The target was a DUF4913 domain-containing protein from Micrococcaceae.

Target sequence: MSEEFGDAFGDEEVQPAERGHGHAGREPELVYSSAVEFFSELLAQSYVREVNEGAAYAWCPEWYKHPEALIRMEATWRAWEHLRLEPALGISTWWLNHADPHMRVLMDKEGPFKKCAYDGHKTPALDRTALPHKTPEAGIFD

Starting binder sequence: DEEFFRLFGEKMAAVSLDPTPEAIAELEQAMRELAENMDEFDEQYARLYLASGRAILRKARSQ

Backbone model:
Amino acid sequence: MSEEFGDAFGDEEVQPAERGHGHAGREPELVYSSAVEFFSELLAQSYVREVNEGAAYAWCPEWYKHPEALIRMEATWRAWEHLRLEPALGISTWWLNHADPHMRVLMDKEGPFKKCAYDGHKTPALDRTALPHKTPEAGIFD
Amino acid sequence: DEEFFRLFGEKMAAVSLDPTPEAIAELEQAMRELAENMDEFDEQYARLYLASGRAILRKARSQ
Repeated sequence: MSEEFGDAFGDEEVQPAERGHGHAGREPELVYSSAVEFFSELLAQSYVREVNEGAAYAWCPEWYKHPEALIRMEATWRAWEHLRLEPALGISTWWLNHADPHMRVLMDKEGPFKKCAYDGHKTPALDRTALPHKTPEAGIFD
Repeated sequence: DEEFFRLFGEKMAAVSLDPTPEAIAELEQAMRELAENMDEFDEQYARLYLASGRAILRKARSQ
């Protein structure tokens, strides 16, 4: 069966509701092709802060070299792409629930850019910034 | 003004879903009104809405 949640004998599938997809049942094309483009063209223009050396906020000009920042920016971007389609409160919802929470974490002086400088990325490669982990034994979650 | 931003959001969604000349013109007018009266609005809301409006219009015009 084509969908994970289809209870599909006899009928091909209960269509998931086409809710929130606009008039044609298709989402409009993305405005941006990547989180990097989204940041450069939209988000960076929206957050004007003094950063680093003596400032209240930290930022890395090569933020995309930080895995957490890349993941948070991807989420923020894709949320904007969805929420720009919602009448009335979409952008407000995006700002309050997605952009500000992620940006607050990223700009925190103790956050992922803590060791970076205004002029460049200073954080070492991923293996020294990743949380430690061990692979679970097979079957431990059965 | 919550009502102003609510209507602005409707215009952005309208252009995003169907960029007719009328929808584009309405968003453009709302953007001019916001930009010309920035002192009357919360600065962060105004900056975010203008940035989103510009992005949406740029995409609509490239099609």

All structures and binding changes here were predicted by a computational model, not measured.

The first variant combined R6Y and S16L in helix 1 of the starting minibinder, where R6 had touched target A88 and S16 had hydrogen-bonded to target R84. Per the model, binding moved sharply downward. No reliable pose emerged, and although losing the serine's bond may have mattered, neither edit could be blamed alone. The starting design remained the current lead.

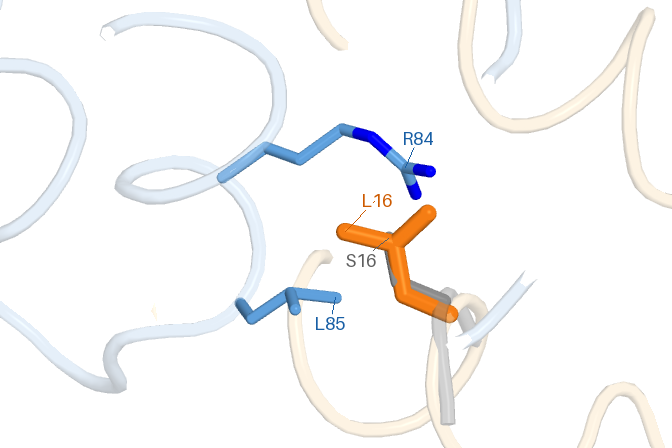
S16L overlaid on the earlier pose, with the old side chain gray, the new one orange, and target R84 and L85 blue. Here and below, any dashes link polar atoms that lie close in one sampled model; the text goes by what most predictions agree on, which may be fewer bonds.

A55K replaced a helix 3 alanine that sat against target Y32 and W80. The edit seemed to hurt predicted binding badly. The model could not place the variant with confidence; a long, charged lysine probably did not fit where a methyl group had met two aromatic rings.

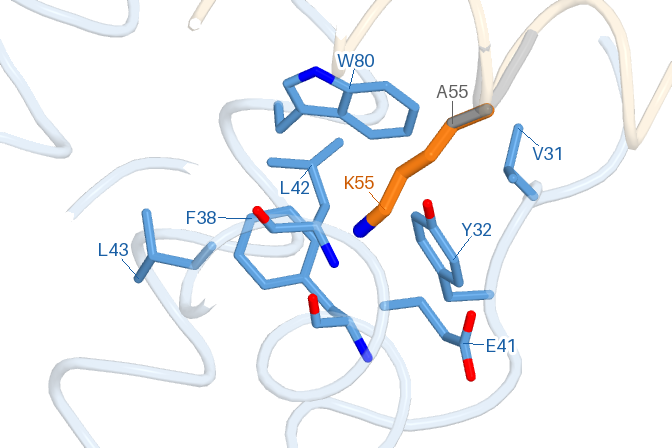
A55K overlaid on the earlier pose, near target Y32, L42 and W80.

The L48Q variant was built from the current lead, whose helix 3 leucine lay against target W94 and W95. It was predicted to be much the weaker binder. Its pose was uncertain, but a polar amide was plausibly a poor substitute for hydrocarbon beside two tryptophans.

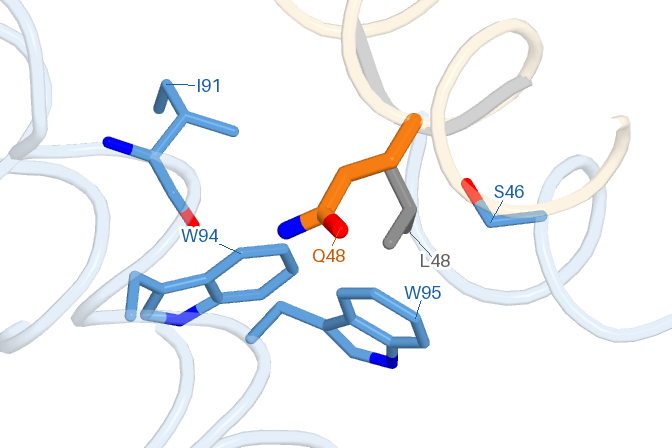
L48Q overlaid on the earlier pose, beside target I91, W94 and W95.

R6Q and A13F came together in helix 1, where R6 had met target A88 and A13 had rested on target L85 and P87. Modelled binding fell relative to the current lead. No dependable pose was found. Phenylalanine may have crowded the alanine's site, though its effect was not separated from that of R6Q.

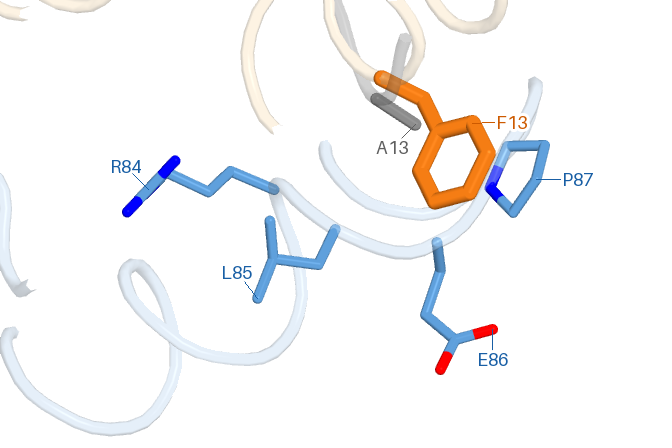
A13F with target R84, L85, E86 and P87.

L17K changed a helix 1 leucine that touched target P28. It looked binding-neutral in the prediction and was not kept. The lysine lay along target L85 and hydrogen-bonded to its backbone, apparently trading one contact for others of similar worth.

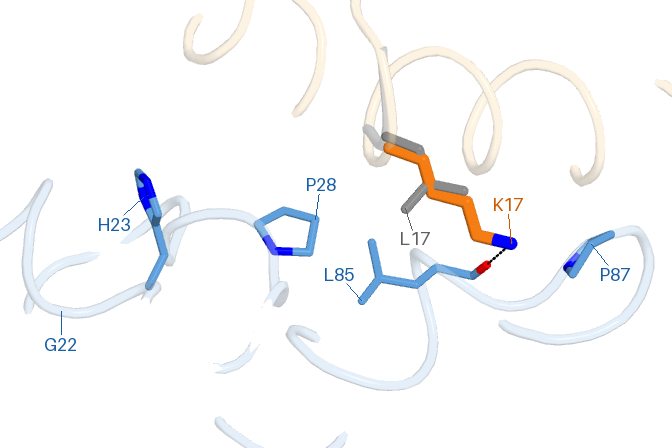
L17K with target P28, L85 and P87.

The A55F variant altered the current lead's alanine facing target Y32 and W80. It was computed to be a far weaker binder, with no trustworthy pose. Since an aromatic ring and a charged chain had both fared badly here, limited room was the likeliest explanation.

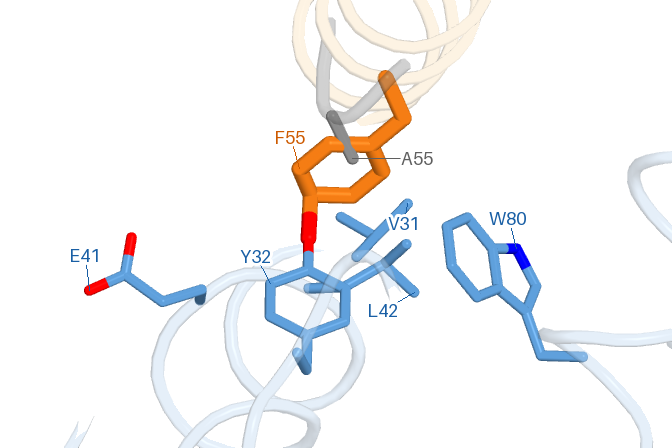
A55F with target Y32, L42 and W80.

I56Y replaced a helix 3 isoleucine nestled against target W80 and R84. Predicted binding dropped steeply from the current lead. The binder's placement was unresolved, but the large, rigid ring may have overfilled the space.

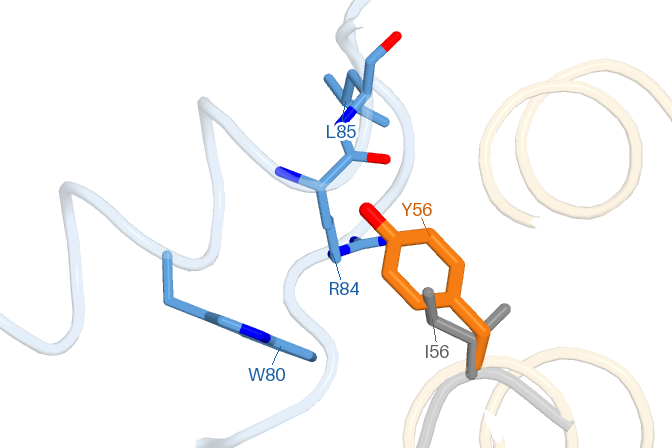
I56Y overlaid on the earlier pose, near target W80, R84 and L85.

I56T changed the same isoleucine beside target W80 and R84. This seemed to hurt modelled binding, and the pose was again uncertain. Threonine kept the branching but was smaller and more polar, which together with the tyrosine result suggested a need for a medium-sized hydrophobic group.

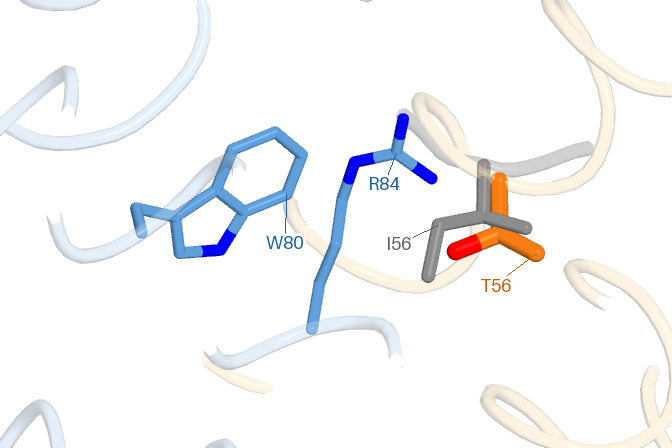
I56T with target W80 and R84.

The Y49H variant edited a helix 3 tyrosine that touched target I91 and hydrogen-bonded to the backbone of target S92. It was predicted to be neither stronger nor weaker, so the current lead stood. Histidine kept the I91 contact without the bond, while binder Q44 gained a hydrogen bond to target R49. The lost bond was perhaps minor, or offset by the new one.

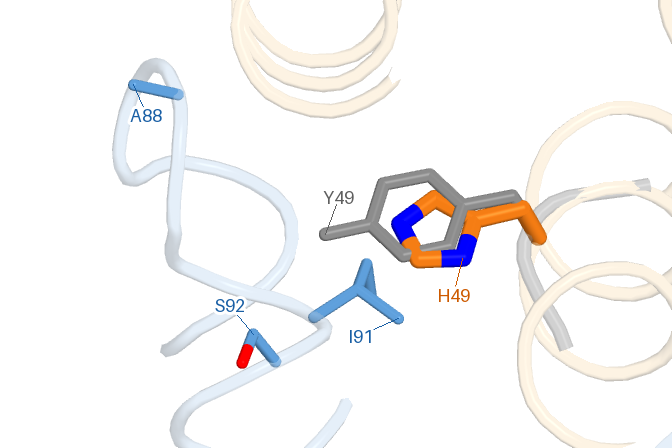
Y49H with target A88, I91 and S92.

A51S added a hydroxyl to a helix 3 alanine that only grazed target L42 and S46. Per the model, binding moved neither up nor down, and the edit was set aside. Serine hydrogen-bonded to target S46, but that may only have repaid the cost of taking both groups out of water.

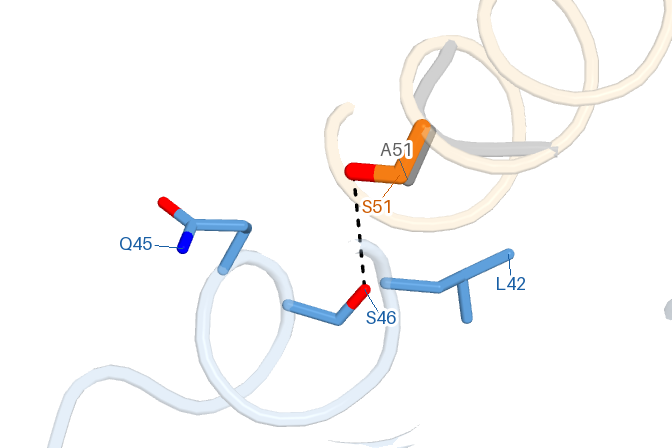
A51S with target L42, Q45 and S46.

A51L enlarged that same alanine, which had scarcely reached target L42 and S46. The edit seemed to help predicted binding greatly, and the variant became the current lead. Leucine settled against target Q45 and S46, probably filling space that alanine and serine had left open. Elsewhere, binder L48 gained contact with target I91, and binder I56 lost contact with target W80.

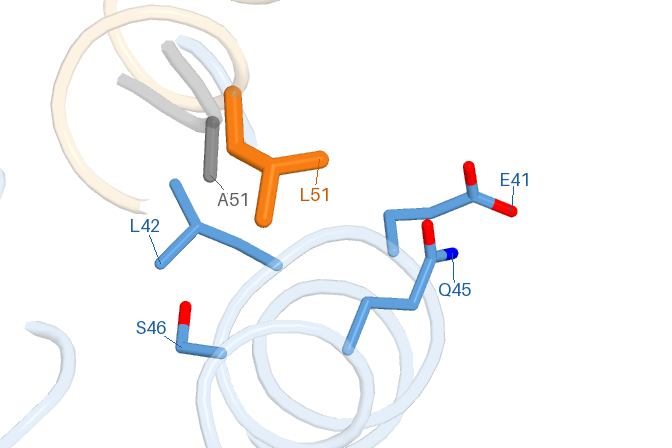
A51L with target E41, L42, Q45 and S46.

A variant with Y45W and L48K was built from the current lead. In helix 3, Y45 had touched and hydrogen-bonded to target S92, and L48 had met target I91, W94 and W95. The variant was predicted to bind far more weakly. The new tryptophan contacted target S92, W95 and L96, while the lysine kept only W95 of the leucine's partners and formed a salt bridge with target D100. Binder I56 regained target W80, but binder L17 lost target P28 and binder Y49 lost its bond to target S92. As with L48Q, reduced hydrophobic packing was a plausible cause, though Y45W could have contributed.

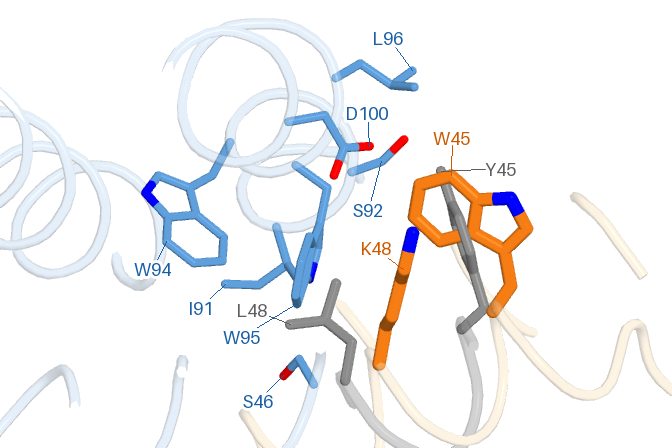
L48K and Y45W with target S92, W94, W95, L96 and D100.

L17R and L48V were made together. Binder L17 had touched target P28 and L85, and binder L48 had touched target I91, W94 and W95. Computed binding moved upward, and both edits joined A51L in the current lead. Arginine lay against target L85 and hydrogen-bonded to its backbone, while valine kept both tryptophan contacts. Binder R54 gained hydrogen bonds to target Q45 and the backbone of target E41, and binder I56 touched target W80 again. A smaller residue that was still hydrophobic may have let helix 3 seat better, but neither edit was tested alone.

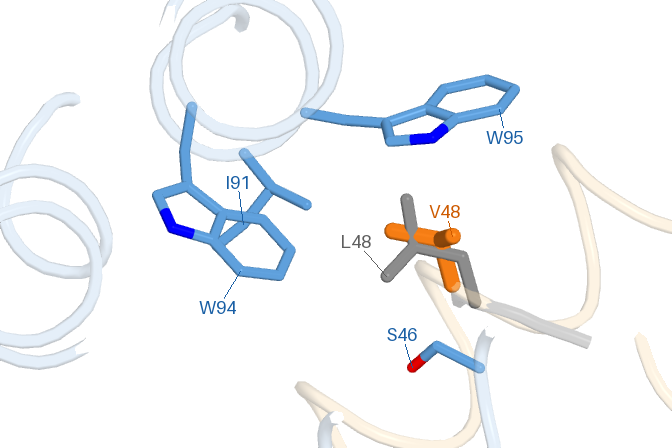
L48V with target S46, I91, W94 and W95.

L51I swapped the binder leucine against target Q45 and S46 for its isomer. In the model, this appeared to hurt binding. Isoleucine kept both contacts and added target L42, yet binder R54 lost its hydrogen bonds and binder Y45 parted from target W95. Branching closer to the backbone may have shifted the helix.

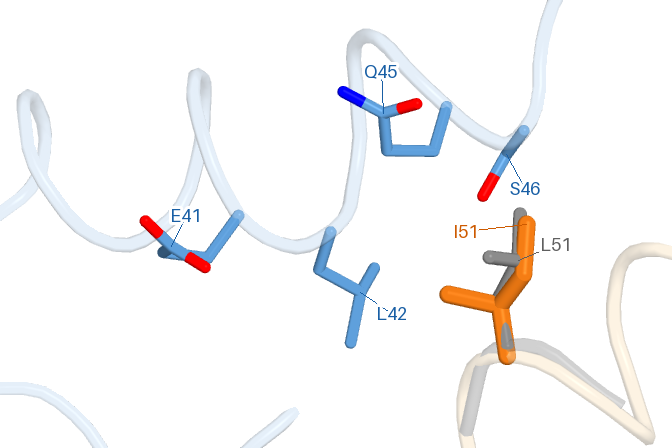
L51I with target E41, L42, Q45 and S46.

The R47L variant replaced a helix 3 arginine that hydrogen-bonded to the backbone of target Q45 and leaned on target S46 and V48. It was predicted to be weaker than the current lead. Leucine merely brushed target Q45, probably because it lacked arginine's reach and hydrogen-bond donors.

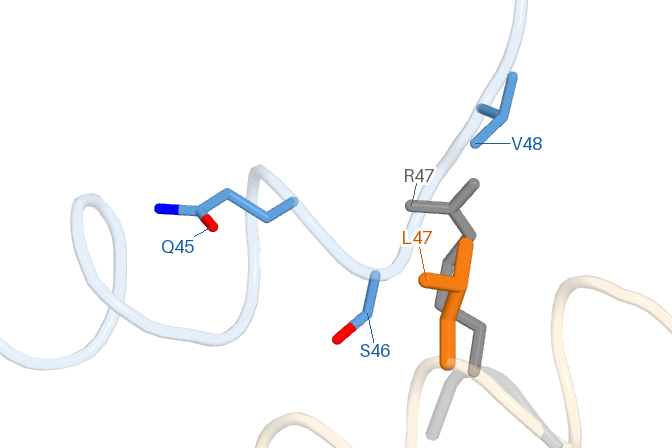
R47L with target Q45, S46 and V48.

R47V changed the same arginine, with its bond to target Q45 and its contacts with target S46 and V48. Modelled binding declined. Valine also hardly reached target Q45, supporting the idea that shorter aliphatic groups could not span this gap.

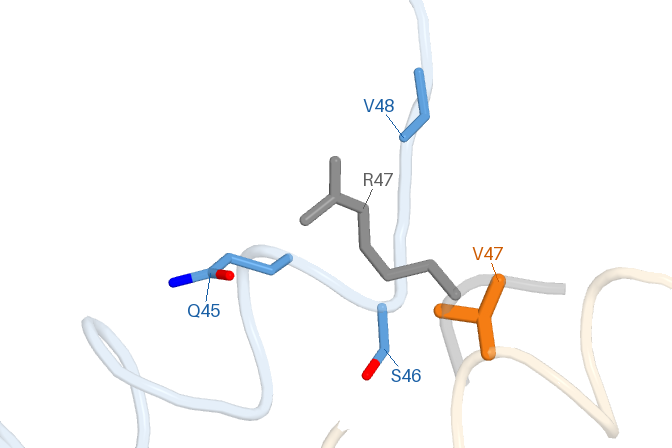
R47V with target Q45, S46 and V48.

L51F put a ring in place of the binder leucine resting on target Q45 and S46. The edit seemed to harm predicted binding. Phenylalanine retained only target Q45, suggesting that a flat ring matched this surface less well than leucine did.

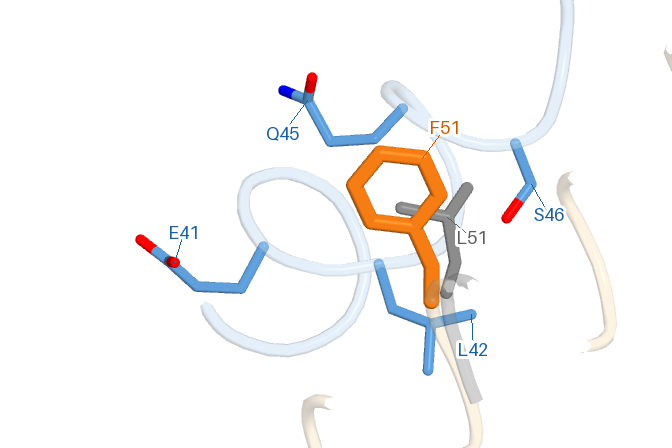
L51F with target E41, L42, Q45 and S46.

A variant carrying Y45I and L51A was made from the current lead, where Y45 bonded to target S92 and touched target W95, and L51 met target Q45 and S46. It was computed to be a much weaker binder. Isoleucine kept only the W95 contact, and alanine just skimmed target L42 and S46. Binder R47 lost target S46, and binder R54 lost its hydrogen bonds. Undoing A51L probably cost something, but the share due to Y45I was unknown.

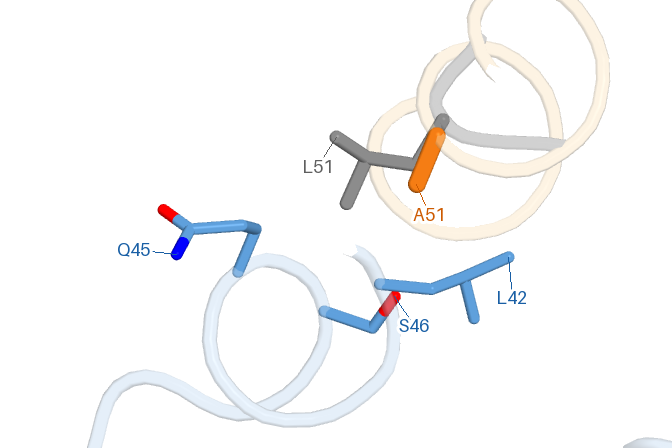
L51A with target L42, Q45 and S46.

Y45Q replaced the binder tyrosine that hydrogen-bonded to target S92 and lay against target W95. Per the model, binding moved upward, and this variant became the current lead. Glutamine kept the W95 contact and gave up the bond, so the contacts did not explain the gain.

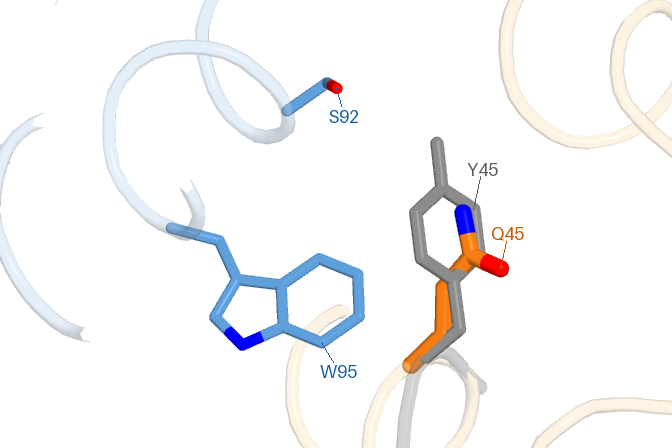
Y45Q with target S92 and W95.

That variant was the best overall, carrying L17R, Y45Q, L48V and A51L. Its interface was modelled with confidence, and its predicted binding was far better than the starting design's.

Final binder sequence: DEEFFRLFGEKMAAVSRDPTPEAIAELEQAMRELAENMDEFDEQQARVYLLSGRAILRKARSQ

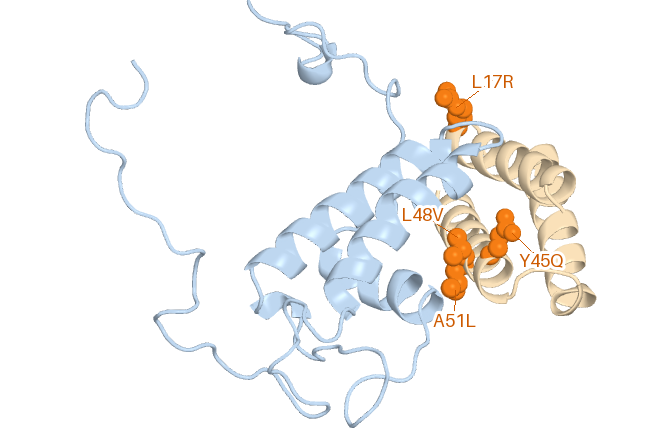
The final complex, with the target pale blue, the binder pale orange, and side chains that differ from the start as orange spheres.

The predictions favored closely fitted hydrophobic side chains along binder helix 3. Leucine at 51, against target Q45 and S46, gave the largest gain and outdid alanine, serine, isoleucine and phenylalanine. Position 48 suited valine or leucine against target W94 and W95. Around target W80, the model preferred a small alanine at binder position 55 and a medium-sized isoleucine at 56.

Polar residues surrounded this core. Binder position 47 favored arginine over shorter aliphatic groups, although only its contact with target S46 remained in the final model, and position 45 favored glutamine over tyrosine. Binder Q44, Y49, S52 and R54 supplied hydrogen bonds, while binder R58 and K59 formed salt bridges with target E41 and E29, respectively; of these, only Y49 was edited, and it tolerated histidine. Helix 1 covered target R84 through A88, with binder A13 against target L85 and P87, and binder S16 and R17 providing hydrogen bonds.

The predictions argued against bulk at binder position 55, tyrosine or threonine at 56, and polar groups at 48. Less certainly, since those edits came in pairs, they disfavored large hydrophobic groups at 13 and 16. An added hydrogen bond or salt bridge did not ensure a predicted gain, and matching side-chain size and shape to the target appeared to count for more.